Recognition of a mixed polar and aromatic surface on a Flavobacterium DUF4065 protein

A surface that sets charged side chains and backbone amides beside a stretch rich in aromatic rings poses a double problem. A binder must replace the water around the polar groups with hydrogen bonds of its own while fitting closely against the rings. The DUF4065 domain-containing protein from Flavobacterium presented such a site to a 63-residue minibinder. All structures and binding outcomes here came from computational prediction, and none was measured experimentally.

Target sequence: MNTFNYKKSVQALNYLAVLEGGAINYMKALKLIWLSDRYHLRNHGRTITGDKYYALKNGPVASFTKDIIINKHITAEQNEYSSSFVSVNGYSLSSNSEPNAKVFSQKELEVINTIFDNYKAMDEFEISEFSHNFPEWKQYEEKIKRTGSSYVIDMNLFFENYKDNSNLFVNDKEELEEMKSYQKTFFPSFAIV

Starting binder sequence: ASEKLKKALKYLQYQGEDDHPEDDRMHLIAIAKYLIENIEDNDDEDEEMKDKAKELLEKLEKQ

The two are predicted to dock like this:
Amino acid sequence: MNTFNYKKSVQALNYLAVLEGGAINYMKALKLIWLSDRYHLRNHGRTITGDKYYALKNGPVASFTKDIIINKHITAEQNEYSSSFVSVNGYSLSSNSEPNAKVFSQKELEVINTIFDNYKAMDEFEISEFSHNFPEWKQYEEKIKRTGSSYVIDMNLFFENYKDNSNLFVNDKEELEEMKSYQKTFFPSFAIV
Amino acid sequence: ASEKLKKALKYLQYQGEDDHPEDDRMHLIAIAKYLIENIEDNDDEDEEMKDKAKELLEKLEKQ
């Protein structure tokens, strides 16, 4: 997997807040980020955020992005950057500065817009329940219910198809295997100066 | 050329269809340069792969 890019995570939160009218429930925002990373991974061979995903009671969660939102276990650099663009009060995340969309590629930004447009009608509870239909949560459902704990998601599960009304997560099997193969080739073994 | 280098080139080709921010583009440029330096010129396939990597490098540097 690509490494975590906190600037893309912060600006995705900021952008989603603007799309929602200036503020967004951050539990909903985290689910929209999960769907965006899932879509980008399946169609473009990498996640947008490079986040580490856990299966929690309320669905898959981008854990490093959540840490930024709740201001826990983050660097001073991450905190300073985040606080320049967004603020959190309770469960509400508000945009304080115009999103810097230049942190995204064209396709990354298109994916965020597509995901928002298709899922924006759901509130935080509805999208959490919706996330329970996905294999990356279902694989861990029994363990979560039994232990009350969270589990690191096997990212290969993001390549499983799930048919809903959008059809955004139904891809050709051969194309998915090709995209999956890039995960093993570039991120653990390819050094960059 | 190794399977690792072949897959790296194919990934770079897919990314070349996108308009990347500077930080991501610099990363892709580094991959393109690595391919050019490490693909040996042993056959026609290797030469074609190097030519593709050079073309992609030029495109990335001009964005």

The binder met the target with its first two helices and the loop between them. Each trial altered the current lead, initially this starting design, and was judged against it.

In the first trial, Asp24→Glu in the second helix reduced predicted binding. The aspartate had formed a salt bridge with target Lys8 while lying near the like charge of Glu108. Glutamate kept the charge on a longer arm, but no reliable binding arrangement emerged to show what the extra length did.

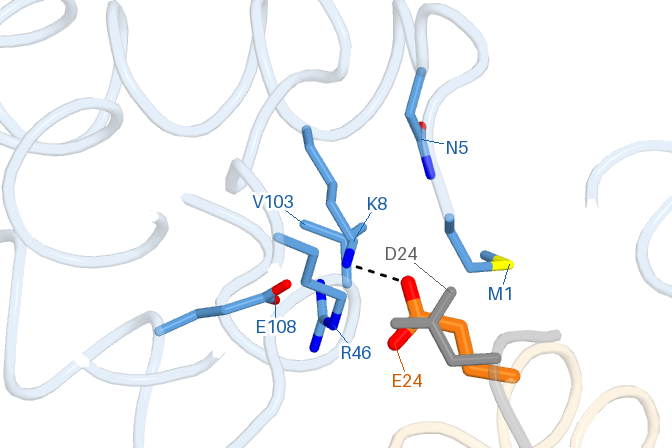
Asp24→Glu near target Lys8 and Glu108, with the old side chain gray, the new one orange and target residues blue. Each close-up shows one of several predicted models, with close polar atoms joined by dashes; the discussion ignores those that don't recur across predictions.

Lys7→Leu, in the first helix, was computed to be unfavorable. Lysine had rested against target Thr185. Leucine might have been expected to supply similar packing, yet the complex became uncertain, and the contacts offered no explanation.

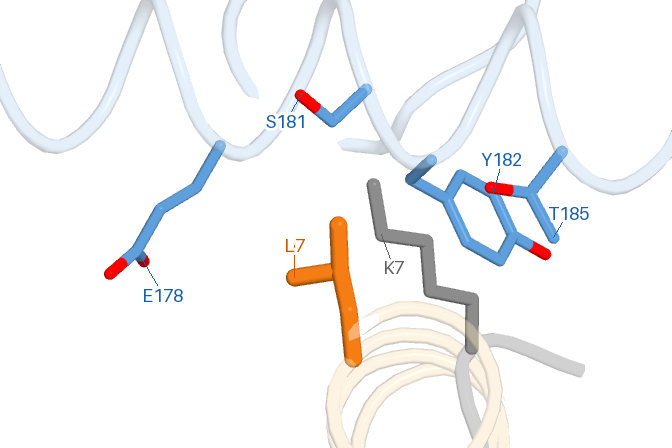
Lys7→Leu beside target Ser181, Tyr182 and Thr185.

The predicted effect of Gln15→Lys + Ala30→Gly was negative. Gln15, in the first helix, had hydrogen-bonded to target Arg46 and the backbone of His44, whereas Ala30 had no steady contact. The variant could not be docked with confidence. Lysine near arginine may have been repelled, or glycine may have loosened the second helix.

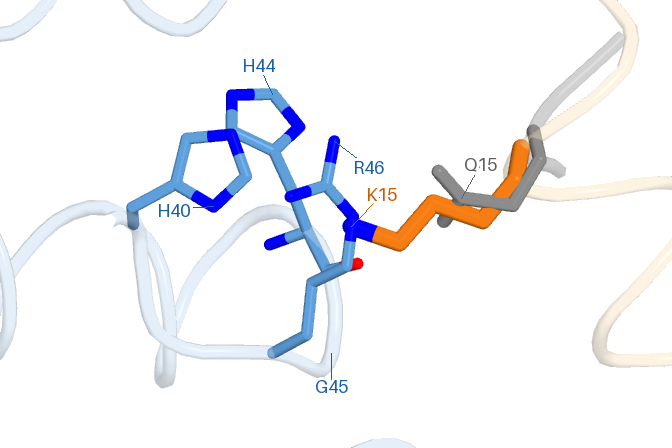
Gln15→Lys, laid onto the earlier design's pose, near target His44 and Arg46.

Lys4→Glu + Lys10→His reduced predicted binding. On the first helix, Lys4 had touched target Thr185 and Lys10 had made a salt bridge with Glu178. Removing both positive charges may have weakened attraction to the target, though the model gave no dependable complex to inspect.

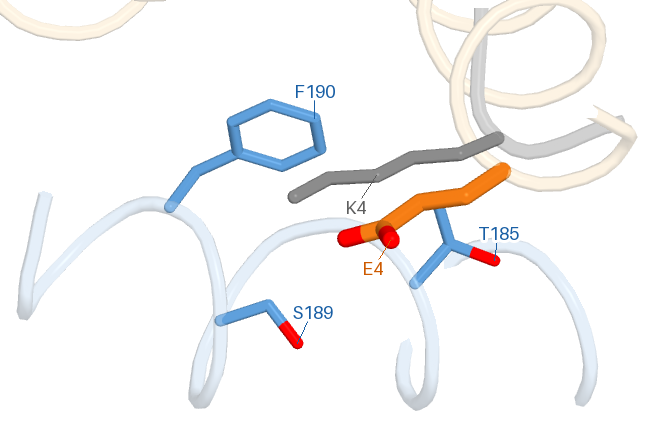
Lys4→Glu near target Thr185, Ser189 and Phe190.

Tyr11→His was computed to be unfavorable. The tyrosine had lain against target Tyr182 and Phe186, and without it the binder's placement was uncertain. A smaller, more polar ring probably covered these aromatic partners less well.

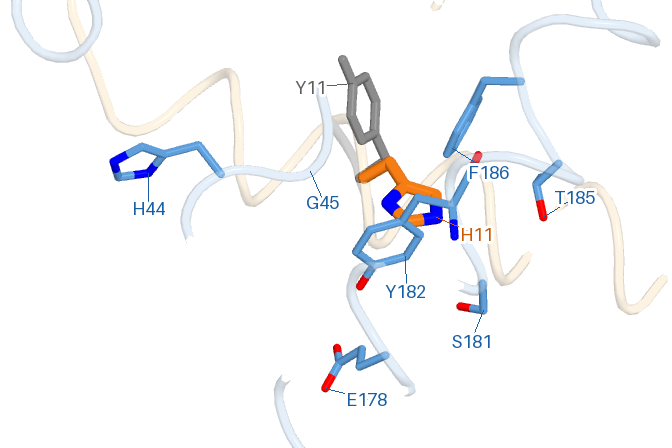
Tyr11→His, laid onto the earlier design's pose, near target Tyr182 and Phe186.

With Asp18→Gln, in the loop, predicted binding was reduced. Asp18 had hydrogen-bonded to target Ser105 and the backbone of Gln106 and Lys107, and had packed against Lys107. No convincing complex remained, which suggested that a longer, neutral amide could not stand in for the compact carboxylate.

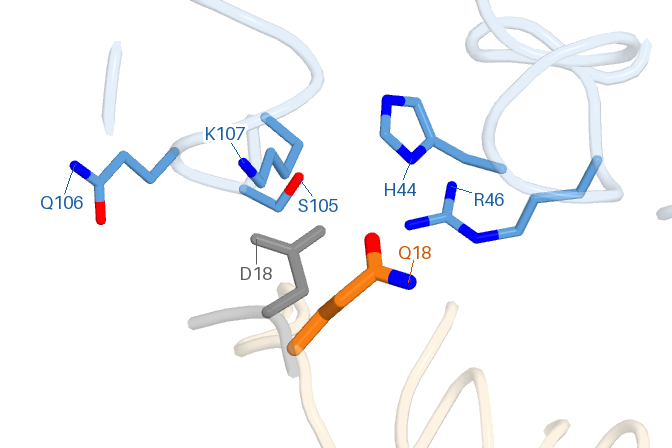
Asp18→Gln beside target Ser105, Gln106 and Lys107.

Ala8→Met + Asp19→Lys improved predicted binding, and the variant became the current lead. Ala8 had touched target Phe186, while the longer methionine reached Thr185 and Phe187, and binder Lys7 now met Ser181. Loop residue 19 kept its backbone-to-backbone hydrogen bond with Gln106. The added nonpolar packing was a plausible cause, but a contribution from the charge reversal could not be excluded.

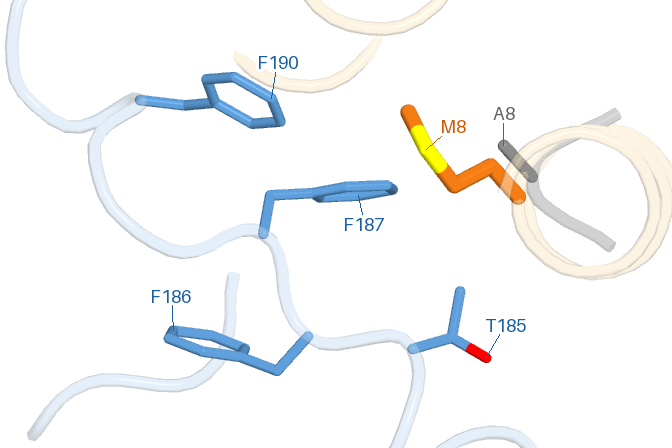
Ala8→Met among target Thr185, Phe186, Phe187 and Phe190.

Tyr11→Phe + Asp18→Asn had a strongly negative predicted effect. Tyr11 had packed on target Tyr182, and Asp18 had bonded to the Ser105–Lys107 segment. Both replacements nearly preserved shape, yet the binder found no clear seat. The missing hydroxyl, the missing charge or both may have been responsible.

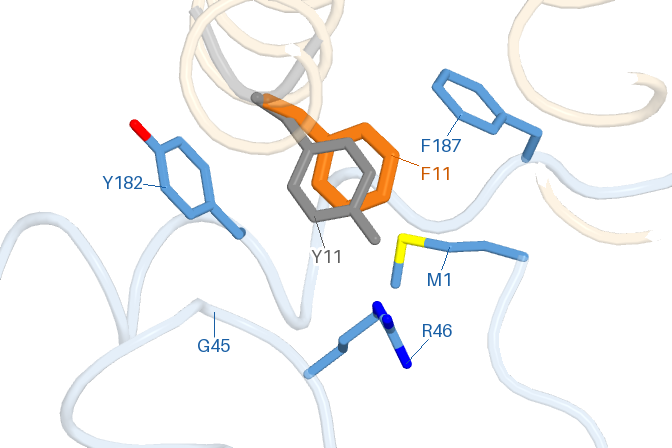
Tyr11→Phe, laid onto the earlier design's pose, near target Arg46, Tyr182 and Phe187.

Tyr14→His, in the first helix, was computed to be highly favorable and was carried forward. Like tyrosine, histidine hydrogen-bonded to target His44 and the backbone of Asn43 and packed against His44 and Met179. Binder Lys10 even lost its salt bridge to Glu178. The contacts thus did not explain the gain, although the smaller ring may have made the same bonds with less strain.

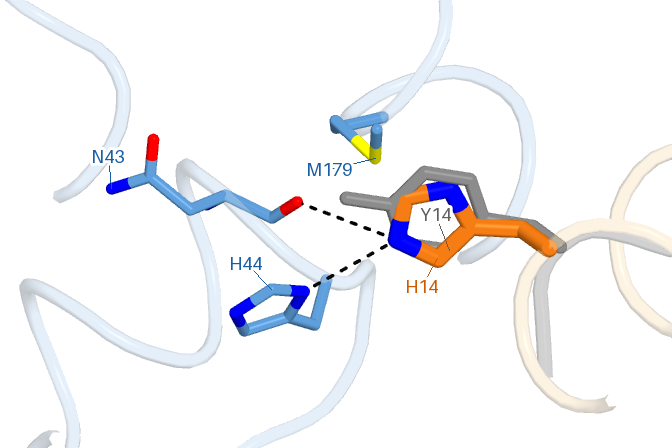
Tyr14→His beside target Asn43, His44 and Met179.

Predicted binding was improved by Lys7→Val + Ile31→Ala, which gave the new current lead. Valine gave up lysine's hydrogen bond to target Ser181 but packed on Ser181 and Tyr182. In the second helix, alanine kept contact with Phe187 and exchanged Phe190 for Ala191. Binder Met8, Leu12 and Asp24 gained packing on Thr185, Phe187 and Val193, respectively. Smaller side chains may have let the target's tail settle closer, though neither change was tested alone.

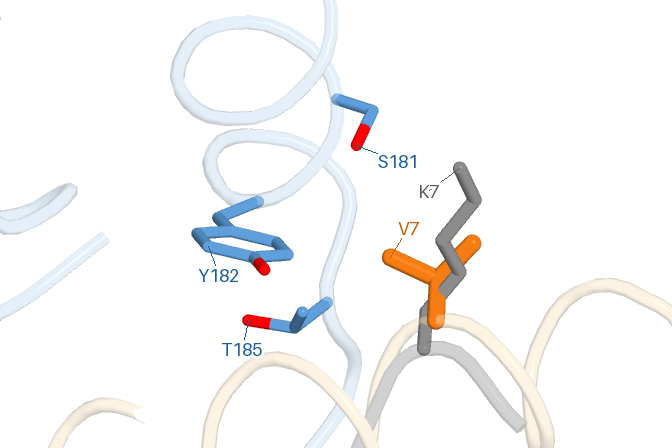
Lys7→Val beside target Ser181, Tyr182 and Thr185.

Gln15→Met + Ala31→Ile sharply reduced predicted binding. Methionine only grazed target His44 and Arg46, where glutamine had made hydrogen bonds. Isoleucine met Phe186 instead of Phe187 and Ala191, and binder Met8, Tyr11 and Leu12 all lost Phe187. Both the polar and the aromatic parts of the interface appeared to suffer.

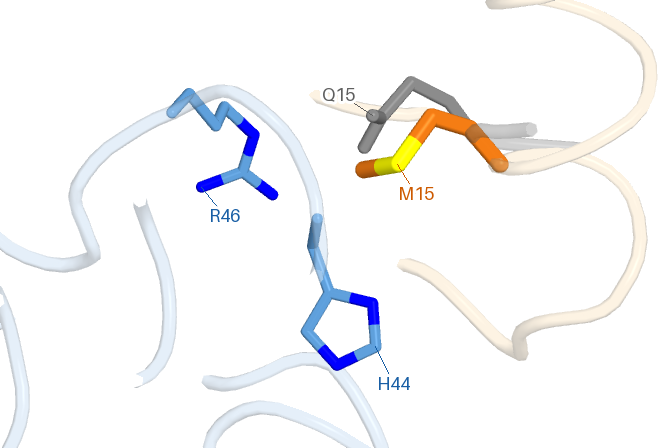
Gln15→Met near target His44 and Arg46.

Asp24→Glu, tried on this lead, left predicted binding essentially unchanged and was not retained. The salt bridge to target Lys8 and the proximity to Glu108 persisted, while packing on Val193 was lost and binder Ala30 and Ala31 left Ala191. The remodeled interface perhaps tolerated the longer acid better than the starting one had.

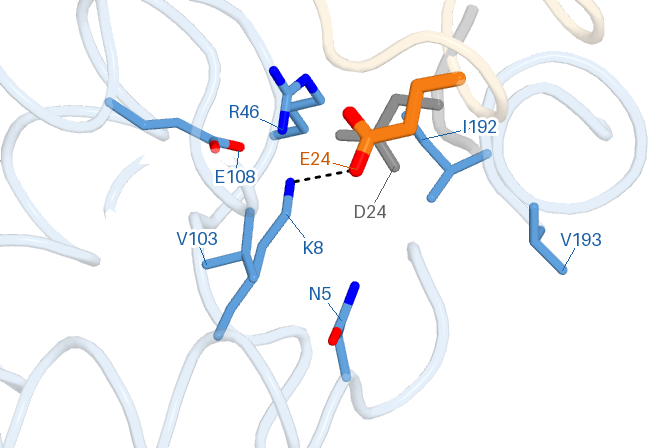
Asp24→Glu among target Lys8, Glu108 and Val193.

Asp18→Leu + Ala31→Arg was computed to be very unfavorable. Leucine could not reproduce the hydrogen bonds to target Ser105–Lys107, and arginine put bulk and charge where alanine had fitted against Phe187 and Ala191. Either could have accounted for the absence of a well-defined complex.

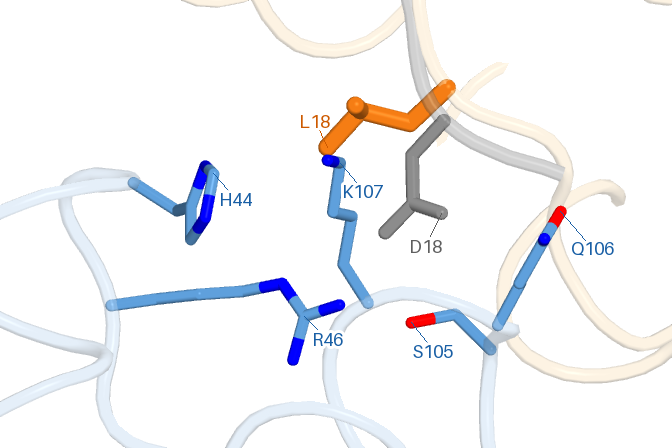
Asp18→Leu beside target Ser105, Gln106 and Lys107.

The predicted effect of Leu12→Ile, in the first helix, was about neutral, and the current lead stood. Both isomers packed on target Phe187, suggesting some latitude in shape. Elsewhere, binder His20 gained contact with Ser105 and Ala31 lost contact with Ala191.

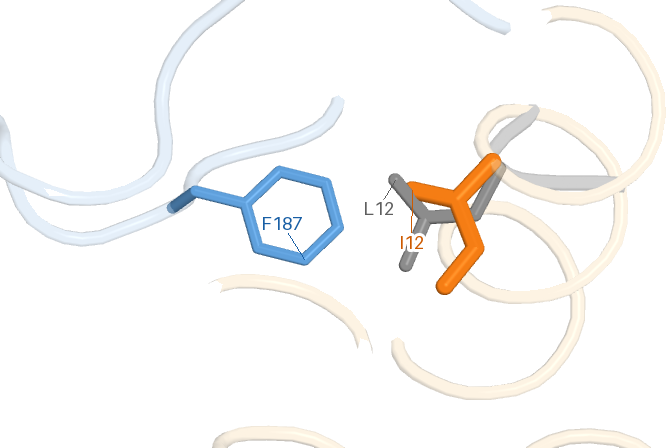
Leu12→Ile against target Phe187.

Met8→Ile + Asp18→Tyr greatly reduced predicted binding. Of methionine's partners, target Thr185, Phe186 and Phe187, isoleucine kept only the threonine. Tyrosine lay against Ser105–Lys107 without aspartate's hydrogen bonds, and binder Gln15 lost its bond to Arg46. Shorter reach at one position and unsatisfied polar groups at the other probably both mattered.

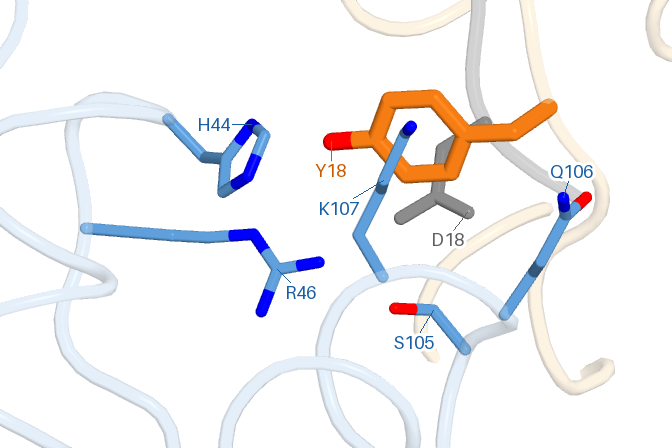
Asp18→Tyr beside target Arg46, Ser105, Gln106 and Lys107.

His20→Ser + Ala31→Ile was computed to be unfavorable. Loop residue 20 made only marginal contact before and after. Isoleucine again traded target Phe187 and Ala191 for Phe186, and binder Met8 and Tyr11 again lost Phe187. The recurrence suggested that bulk at position 31 displaced this ring.

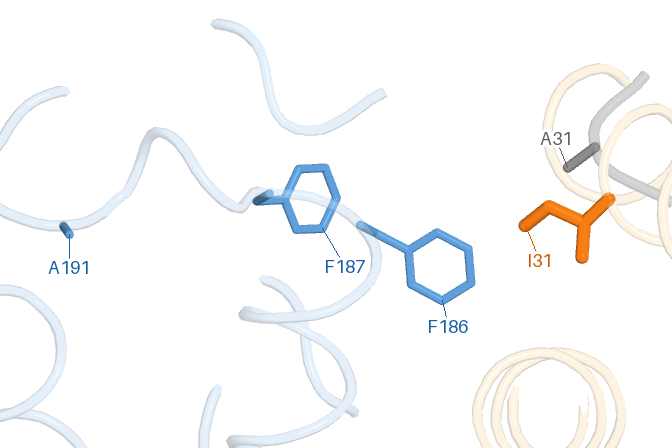
Ala31→Ile near target Phe186, Phe187 and Ala191.

His14→Tyr + Gln15→Glu had a large negative predicted effect. Tyrosine kept the contacts with target Asn43 and His44. Glutamate formed a salt bridge with Arg46 but, lacking an amide donor, lost the bond to the His44 backbone. Binder Asp24 and His27 also lost packing on the target's tail. Because this trial undid the earlier Tyr14→His gain, the cost of glutamate itself remained uncertain.

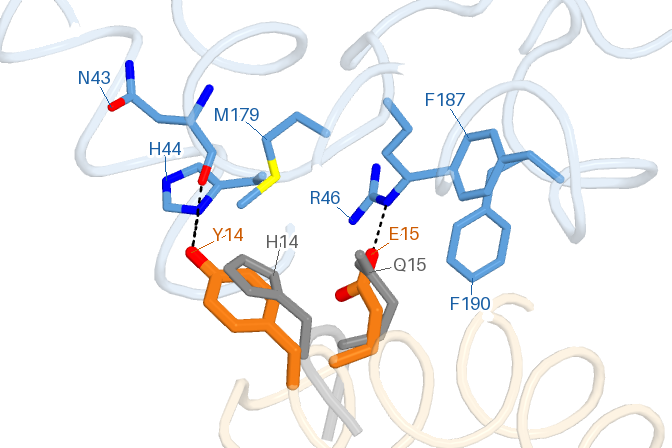
His14→Tyr + Gln15→Glu near target Asn43, His44, Arg46 and Met179.

The best design overall carried Lys7→Val + Ala8→Met + Tyr14→His + Asp19→Lys + Ile31→Ala. Its predicted binding was greatly improved over the start, and its interface was modeled with confidence.

Final binder sequence: ASEKLKVMLKYLQHQGEDKHPEDDRMHLIAAAKYLIENIEDNDDEDEEMKDKAKELLEKLEKQ

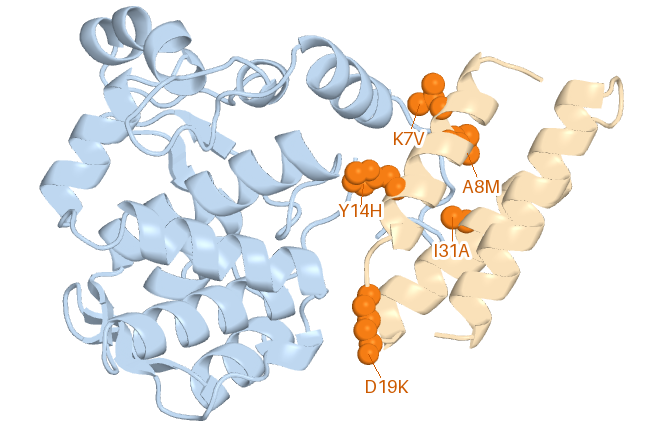
The final complex, with the target pale blue, the binder pale orange and side chains differing from the start shown as orange spheres.

On the polar side, the predictions favored histidine at binder position 14 against target Asn43 and His44, glutamine at 15 to bridge His44 and Arg46, and a short carboxylate at 18 for Ser105–Lys107. An acid at 24 paired with target Lys8, with no advantage from extra length. On the aromatic side, they favored tyrosine at 11 against Tyr182, and flexible methionine at 8 with leucine or isoleucine at 12 around Phe187. Valine at 7 and alanine at 31 were favored as a pair. The predictions argued against replacing Asp18, giving up the Gln15 amide, altering the Tyr11 ring or restoring bulk at 31, although much of that evidence came from paired changes.